Shaping a minibinder for a bacterial tRNA methyltransferase

The surface this minibinder covers on its target, a bacterial tRNA (guanine-N(7)-)-methyltransferase, includes a beta strand and the helices and loops around it.

Target sequence: MAWGASLVAMAKARPEQNFLGIEVHSPGVGACLASAHEEGVENLRVMCHDAVEVLHKMIPDNSLSMVQLFFPDPWHKARHNKRRIVQVPFAELVLSKLKLGGVFHMATDWEAYAEHMLEVMSSIDGYKNLSESNDYVPRPESRPVTKFEQRGHRLGHGVWDLMFERVK

Starting binder: NILKLILKFLKLMKKSGKKFNLGVIFVDENGKWYELPLRYDPDDGDKVEMEYKEITPDDIKVIISKNGNYIIVIII

Predicted starting complex, target first:
């Protein structure tokens, strides 16, 4: 399921919540708006800009109940690992924008990136891992199954979900 | 560029005759932040709300906090 279609599906399933999609590519924004219109979804706004700058400049501190980062680019070649968005500075930025009890939810289909995410998040005072086994959680109902994820199951590939709660 | 794309989608969405109430937030070439409402109600005289509004973090809080629950979805 494309990014915009997943966002619309979540917004349709949870009409009591408001959703803010952040997408740097304008055709992706257009596709999301078209899907929202087709599905009759109105609890959704879209920002066309870099997500890090949006969080820094426009999202008030202590305001978000959840931040979702699904299938970020893994930059899996070692020379590119610094391009991974999930690093300590980004995770701390997200922490500052979550309200107490707010959740940062990530999903990836790259095992090495899942291990990196777990290490980064575990290093930050203020996040509590919601996994009872102190690693990953089963896919929560709030995250739609994607077409890629369905193919991964048939080919034996896994998806890792991580959920961390702001506690201070 | 984003404005041209949005105006194109707005024309297509209006042709459906279906009511909609959406919005796009974007940054102009001078680094200023705006909301472009995308609203159409065919029962309200076929008027489309098209005026840009410069916004601040306080405006974002109002837009997304109406019922006390927010979610952000971030795409890379």
């Amino acid at each position: 399921m494309a990014w915009g279609a997943s966002l619309v599906a979540m917004a349709k399933a949870r009409p009591e919540q408001n959703f803010l999609g952040i997408e740097v590519h304008s055709p992706g924004v257009g596709a999301c708006l078209a899907s929202a219109h087709e599905e009759g979804v109105e609890n959704l706004r879209v920002m066309c800009h870099d997500a890090v700058e949006v969080l820094h400049k426009m999202i008030p501190d202590n305001s978000l109940s959840m931040v979702q980062l699904f299938f970020p680019d893994p930059w899996h070649k070692a020379r590119h690992n610094k391009r991974r968005i999930v690093q300590v500075p980004f995770a701390e930025l997200v922490l500052s924008k979550l309200k107490l009890g707010g959740v940062f939810h990530m999903a990836t289909d790259w095992e090495a990136y899942a291990e990196h995410m777990l290490e980064v998040m575990s290093s930050i005072d203020g996040y509590k891992n919601l996994s009872e086994s102190n690693d990953y959680v089963p896919r929560p109902e709030s995250r739609p199954v994607t077409k890629f994820e369905q193919r991964g199951h048939r080919l034996g590939h896994g998806v890792w979900d991580l959920m961390f709660e702001r506690v201070k | 560029n984003i404005l041209k794309l949005i105006l194109k989608f707005l024309k297509l969405m209006k042709k459906s005759g279906k009511k909609f109430n959406l919005g796009v937030i974007f940054v102009d070439e001078n680094g200023k932040w705006y909301e472009l409402p995308l609203r159409y109600d065919p029962d309200d005289g076929d008027k489309v709300e098209m005026e840009y509004k410069e916004i601040t973090p306080d405006d974002i809080k109002v837009i997304i906090s109406k019922n006390g629950n927010y979610i952000i979805v971030i795409i890379i």

Every structure and binding outcome here comes from computation, not measurement. Each variant makes swaps in the parent sequence, the best binder so far.

1. Binder Y70, V73 and I75, in and just before strand 3, only graze the target around N18, L20 and I22. Does Y70K/V73N/I75K leave the target bound more firmly than the starting binder does?

Prediction: Yes, more firmly, and the swaps are kept. Binder N73 and K75 form backbone hydrogen bonds along target N18, L20 and I22, and K75 also lies against target W3, L7 and F70. Binder K70 makes little contact. The new strand pairing probably explains the gain, though no swap is tested alone.

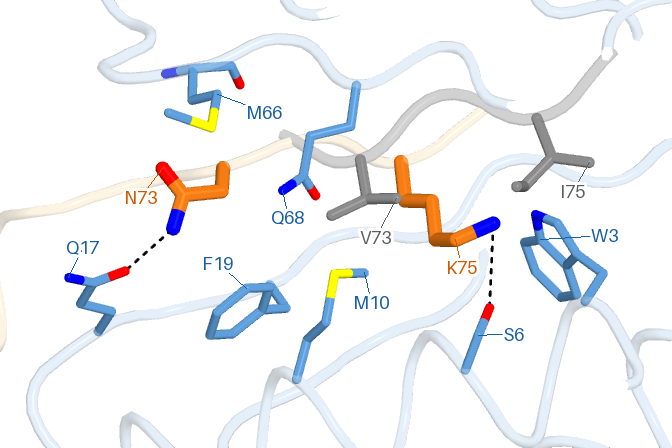
I75K and V73N, with old side chains gray, new ones orange, and target residues including W3, Q17 and F19 blue. Here and below, any dashes link polar atoms that lie close in one sampled model; the text goes by what most predictions agree on, which may be fewer bonds.

2. Binder F20 rests on target H37, N69 on target E16, and I72 on target L64. Does F20V/N69I/I72V strengthen binding?

Prediction: Yes, it strengthens binding, and this becomes the parent sequence. V20 nearly leaves target H37, but I69 meets target N18 and L20, while V72 nestles among target L20, I22 and L64 and pairs with target M66 and Q68. The pose shifts, plausibly seating strand 3 better between two target strands.

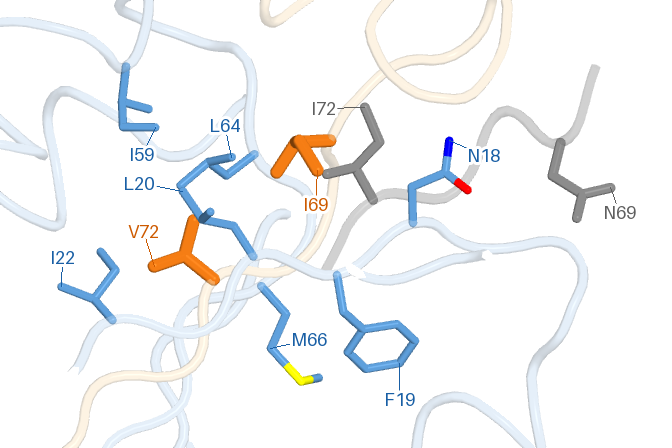
I72V and N69I beside target N18, L20, I22 and L64.

3. Binder V27 touches target H49, I64 touches target N18 and N43 through R45, and I71 touches target Q17, F19, M66 and Q68. With V27L/I64Y/I71V, does the binder become less sticky?

Prediction: Yes, less sticky, so the parent sequence stays. L27 keeps its contact, but Y64 loses target N43 and L44, and V71 loses target Q17. Poorer packing at either position may be responsible.

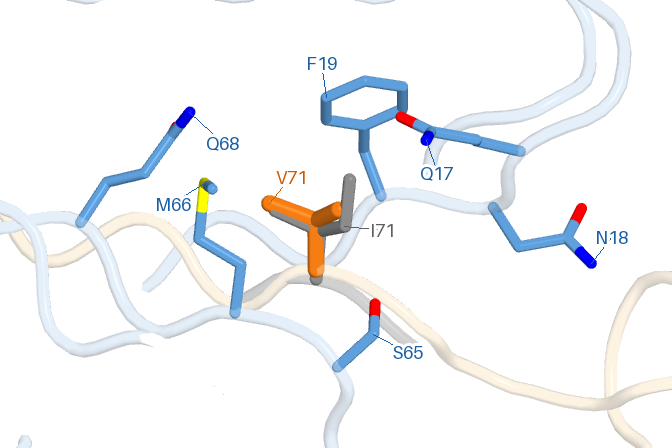
I71V with target Q17, F19, M66 and Q68.

4. Binder N1 hydrogen-bonds to target S26, V20 grazes target H37, and K70 pairs with the backbone of target N18, S65 and M66. Would N1L/V20Y/K70M make binding worse or better?

Prediction: Far worse. Y20 reaches target H37, but L1 has no lasting contact, and M70 keeps only target S65 as a backbone partner. Loosening the entry to strand 3 is a possible cause.

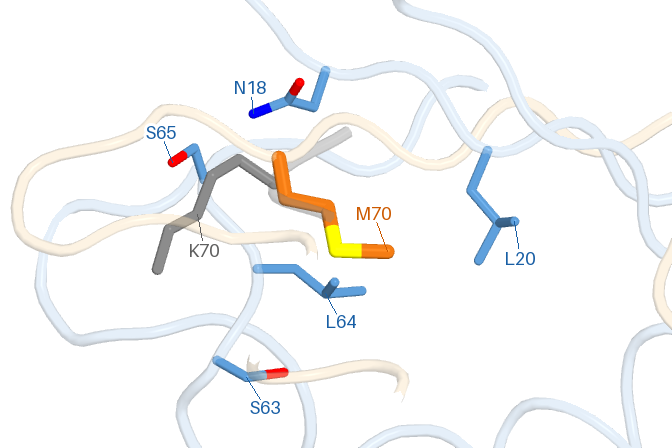
K70M near target N18, L64 and S65.

5. Binder K18 leans on target H37, I60 on target M58 and P60, and I74 on target A51 and L69. Does K18H/I60L/I74W hold the target more firmly than the parent sequence does?

Prediction: No, far less firmly. W74 touches more target residues but loses backbone pairing with target Q68, suggesting that its bulky ring displaces the strand. H18 and L60 also give up some contact.

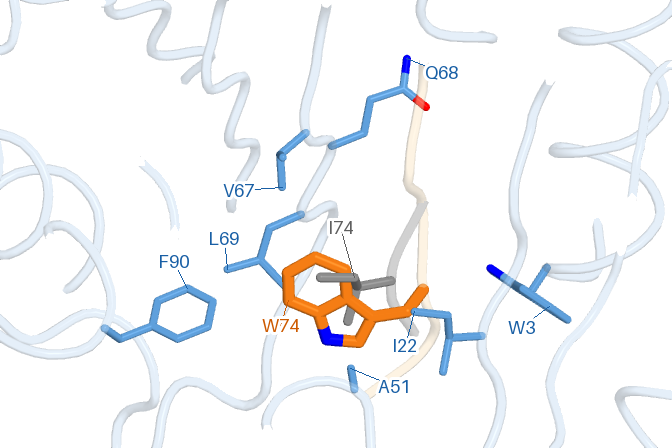
I74W among target I22, A51, L69 and F90.

6. Binder K18 and V27 rest on target H37 and H49 respectively, and the G68 backbone bonds to target N18. Does K18A/V27S/G68H strengthen binding?

Prediction: No, binding gets weaker. S27 hydrogen-bonds to target H49 and H68 keeps its backbone bond, but A18 scarcely reaches target H37. Binder W33 also loses target V54 and K57, so reduced packing may outweigh the new polar contact.

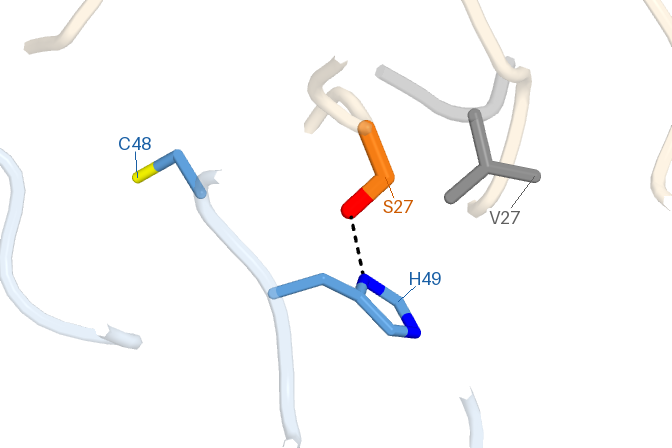
V27S beside target C48 and H49.

7. Binder E35 forms a salt bridge with target R45, and N73 hydrogen-bonds to target W3 and Q68. With E35G/N73A, does the binder become less sticky?

Prediction: No, about equally sticky, and the parent sequence stays. Those side-chain bonds vanish, while A73 still touches target L7 and pairs with target L20 and I22. The backbone seems to matter more here than the amide.

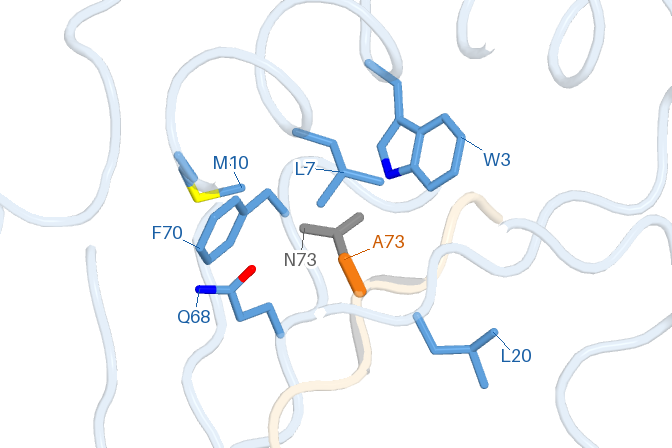
N73A with target W3, L7, L20 and Q68.

8. Binder F9, in helix 1, lies against target L33 and H37, while I25, in strand 1, covers target M47. Would F9W/I25V make binding worse or better?

Prediction: Far worse. W9 contacts target A34 instead, and binder L5 loses target S26. V25 keeps its contacts and adds pairing with target C48. The larger ring may unseat helix 1, though its effect is not isolated.

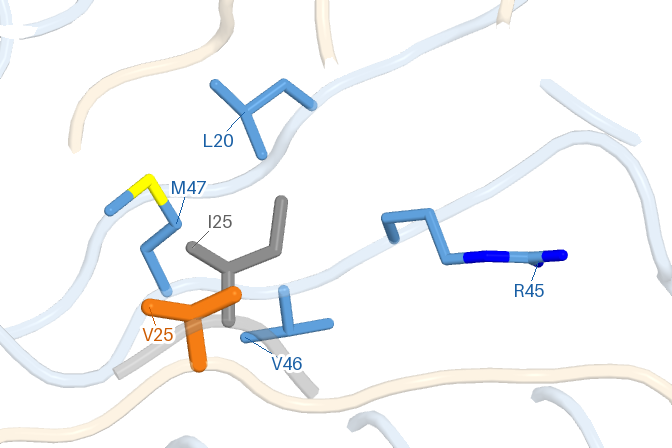
I25V beside target R45, V46 and M47.

9. Binder L12 skims target H37, and V72 sits among target L20, I22 and L64. Does L12Y/V72W leave the target bound more firmly?

Prediction: No, far less firmly. Y12 settles against target H37, but W72 loses both close packing and backbone pairing with target M66 and Q68. Tryptophan is probably too large for this site.

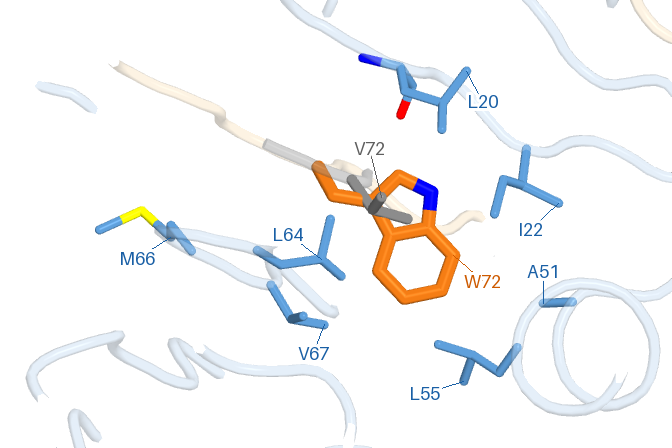
V72W with target L20, I22, L64 and M66.

10. Binder P57, in helix 2, touches target M58, and K70 pairs with target N18, S65 and M66. Does P57I/K70Y strengthen binding?

Prediction: No, binding gets much weaker. I57 has no stable contact, and Y70 abandons those backbone partners for target W3, L7 and M10. This relocation suggests that the loop leading into strand 3 is out of place.

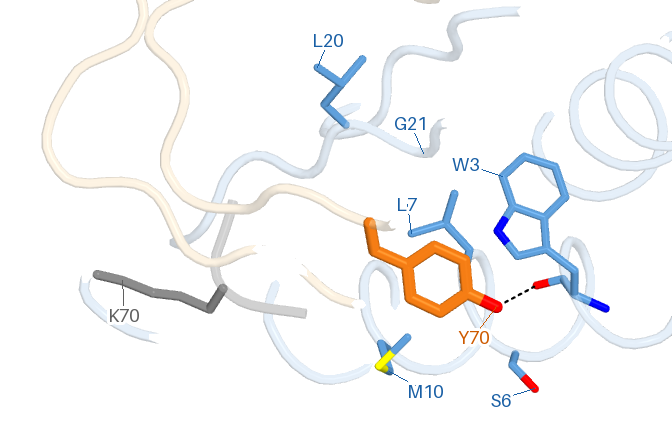
K70Y near target W3, L7 and M10.

11. Binder G68 bonds to target N18, V72 pairs with target M66 and Q68, and K75 lies along target W3 and E23. With G68D/V72L/K75I, does the binder become less sticky?

Prediction: Yes, far less sticky. D68 and L72 only brush the target, I75 has no persistent contact, and binder K70 loses backbone bonds too. The segment appears to slip, with no single swap identifiable as the cause.

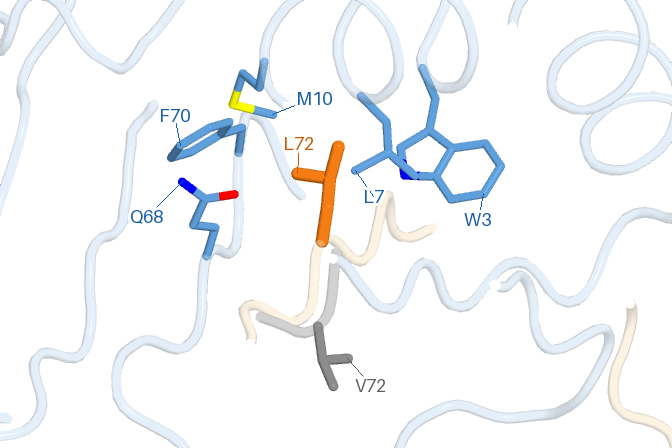
V72L with target W3, L7, Q68 and F70.

12. Binder I69 contacts target N18 and L20, and K75 contacts target W3 and E23. Would I69V/K75E make binding worse or better?

Prediction: Worse. V69 loses target N18. E75 keeps the lysine's contacts but puts a negative charge beside target E23. Repulsion and reduced packing are both plausible costs.

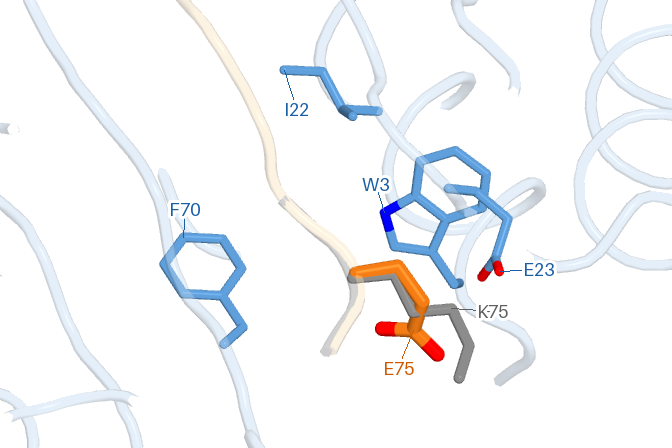
K75E beside target W3, I22 and E23.

13. Binder L22 touches target A36, G23 pairs with target V46, and N73 bonds to target W3 and Q68. Does L22Y/G23N/N73A hold the target more firmly?

Prediction: No, far less firmly. Y22 adds hydrogen bonds, but N23 loses its backbone pairing and helix 1 leaves target S26. Since A73 behaves as in variant 7, where it is tolerated, crowding in strand 1 is the likelier cause.

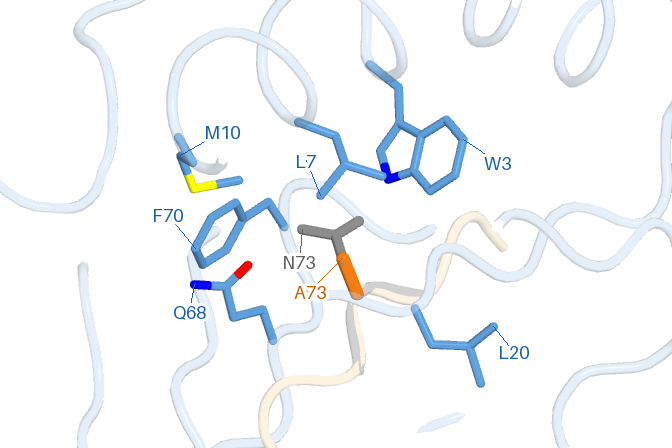
N73A among target W3, L7, M10 and Q68.

14. Binder L22 rests on target A36, K61 on target P60, and I76 on target L69 and I85. Does L22Q/K61Q/I76T strengthen binding?

Prediction: No, binding gets much weaker. The complex cannot be modelled reliably, so contacts offer no explanation. Making two hydrophobic contact residues polar may contribute.

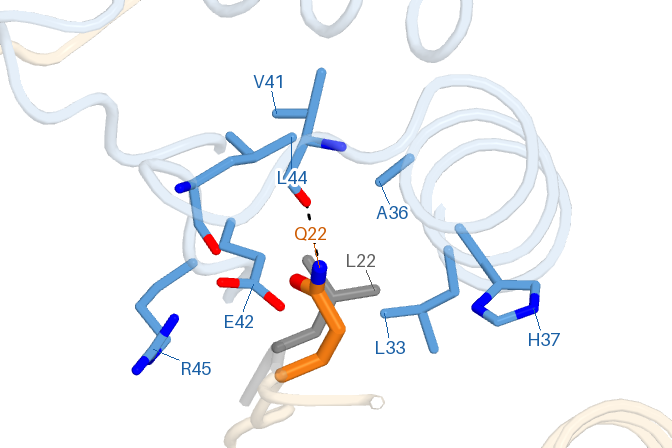
L22Q with target L33, A36 and H37.

15. Binder E35 forms a salt bridge with target R45, and P57 touches target M58. With E35Y/P57F, does the binder become less sticky?

Prediction: No, it becomes stickier, and both swaps are kept. Y35 lies against target R45 and hydrogen-bonds to it, F57 covers target K57 and M58, and binder K61 gains target M58 and I59. Aromatic rings likely suit the long arginine, lysine and methionine side chains, though neither swap is tested alone.

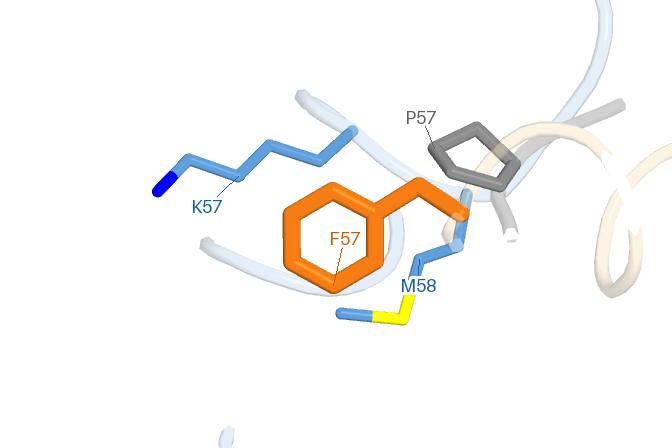
P57F beside target K57 and M58.

The best design combines variants 1, 2 and 15 and is predicted to bind far better than the start: NILKLILKFLKLMKKSGKKVNLGVIFVDENGKWYYLPLRYDPDDGDKVEMEYKEITFDDIKVIISKNGIKIVNIKI

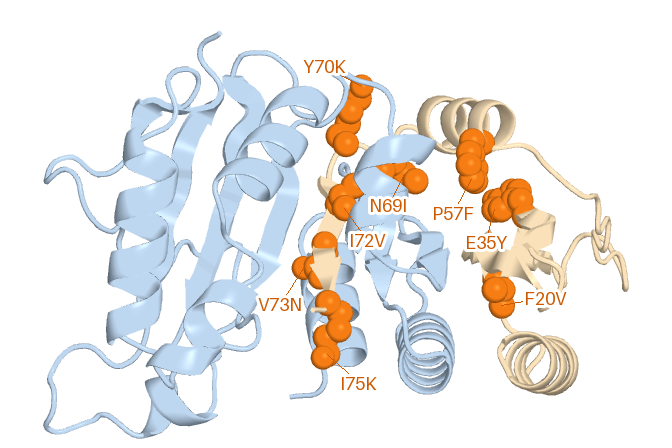
The final complex, with the target pale blue, the binder pale orange, and side chains that differ from the start as orange spheres.

For this target, the predictions favor a binder whose residues 70 to 75 pair with the backbone of target N18 to I22 and S65 to Q68. Preferred binder side chains are isoleucine at 69, 71 and 74, compact valine at 72, lysine at 70, and another lysine at 75 near target E23. Position 73 appears to accept asparagine or alanine.

Elsewhere, they favor binder G23 and I25 pairing with target V46 and C48, hydrophobic F9 and L22 against the target helix spanning L33 to H37, and aromatics at 35 and 57 over target R45 and M58. Judging from combined swaps, they disfavor tryptophan at binder 9, 72 or 74, a larger residue at 23, negative charge at 75, and added side-chain contact that costs backbone pairing.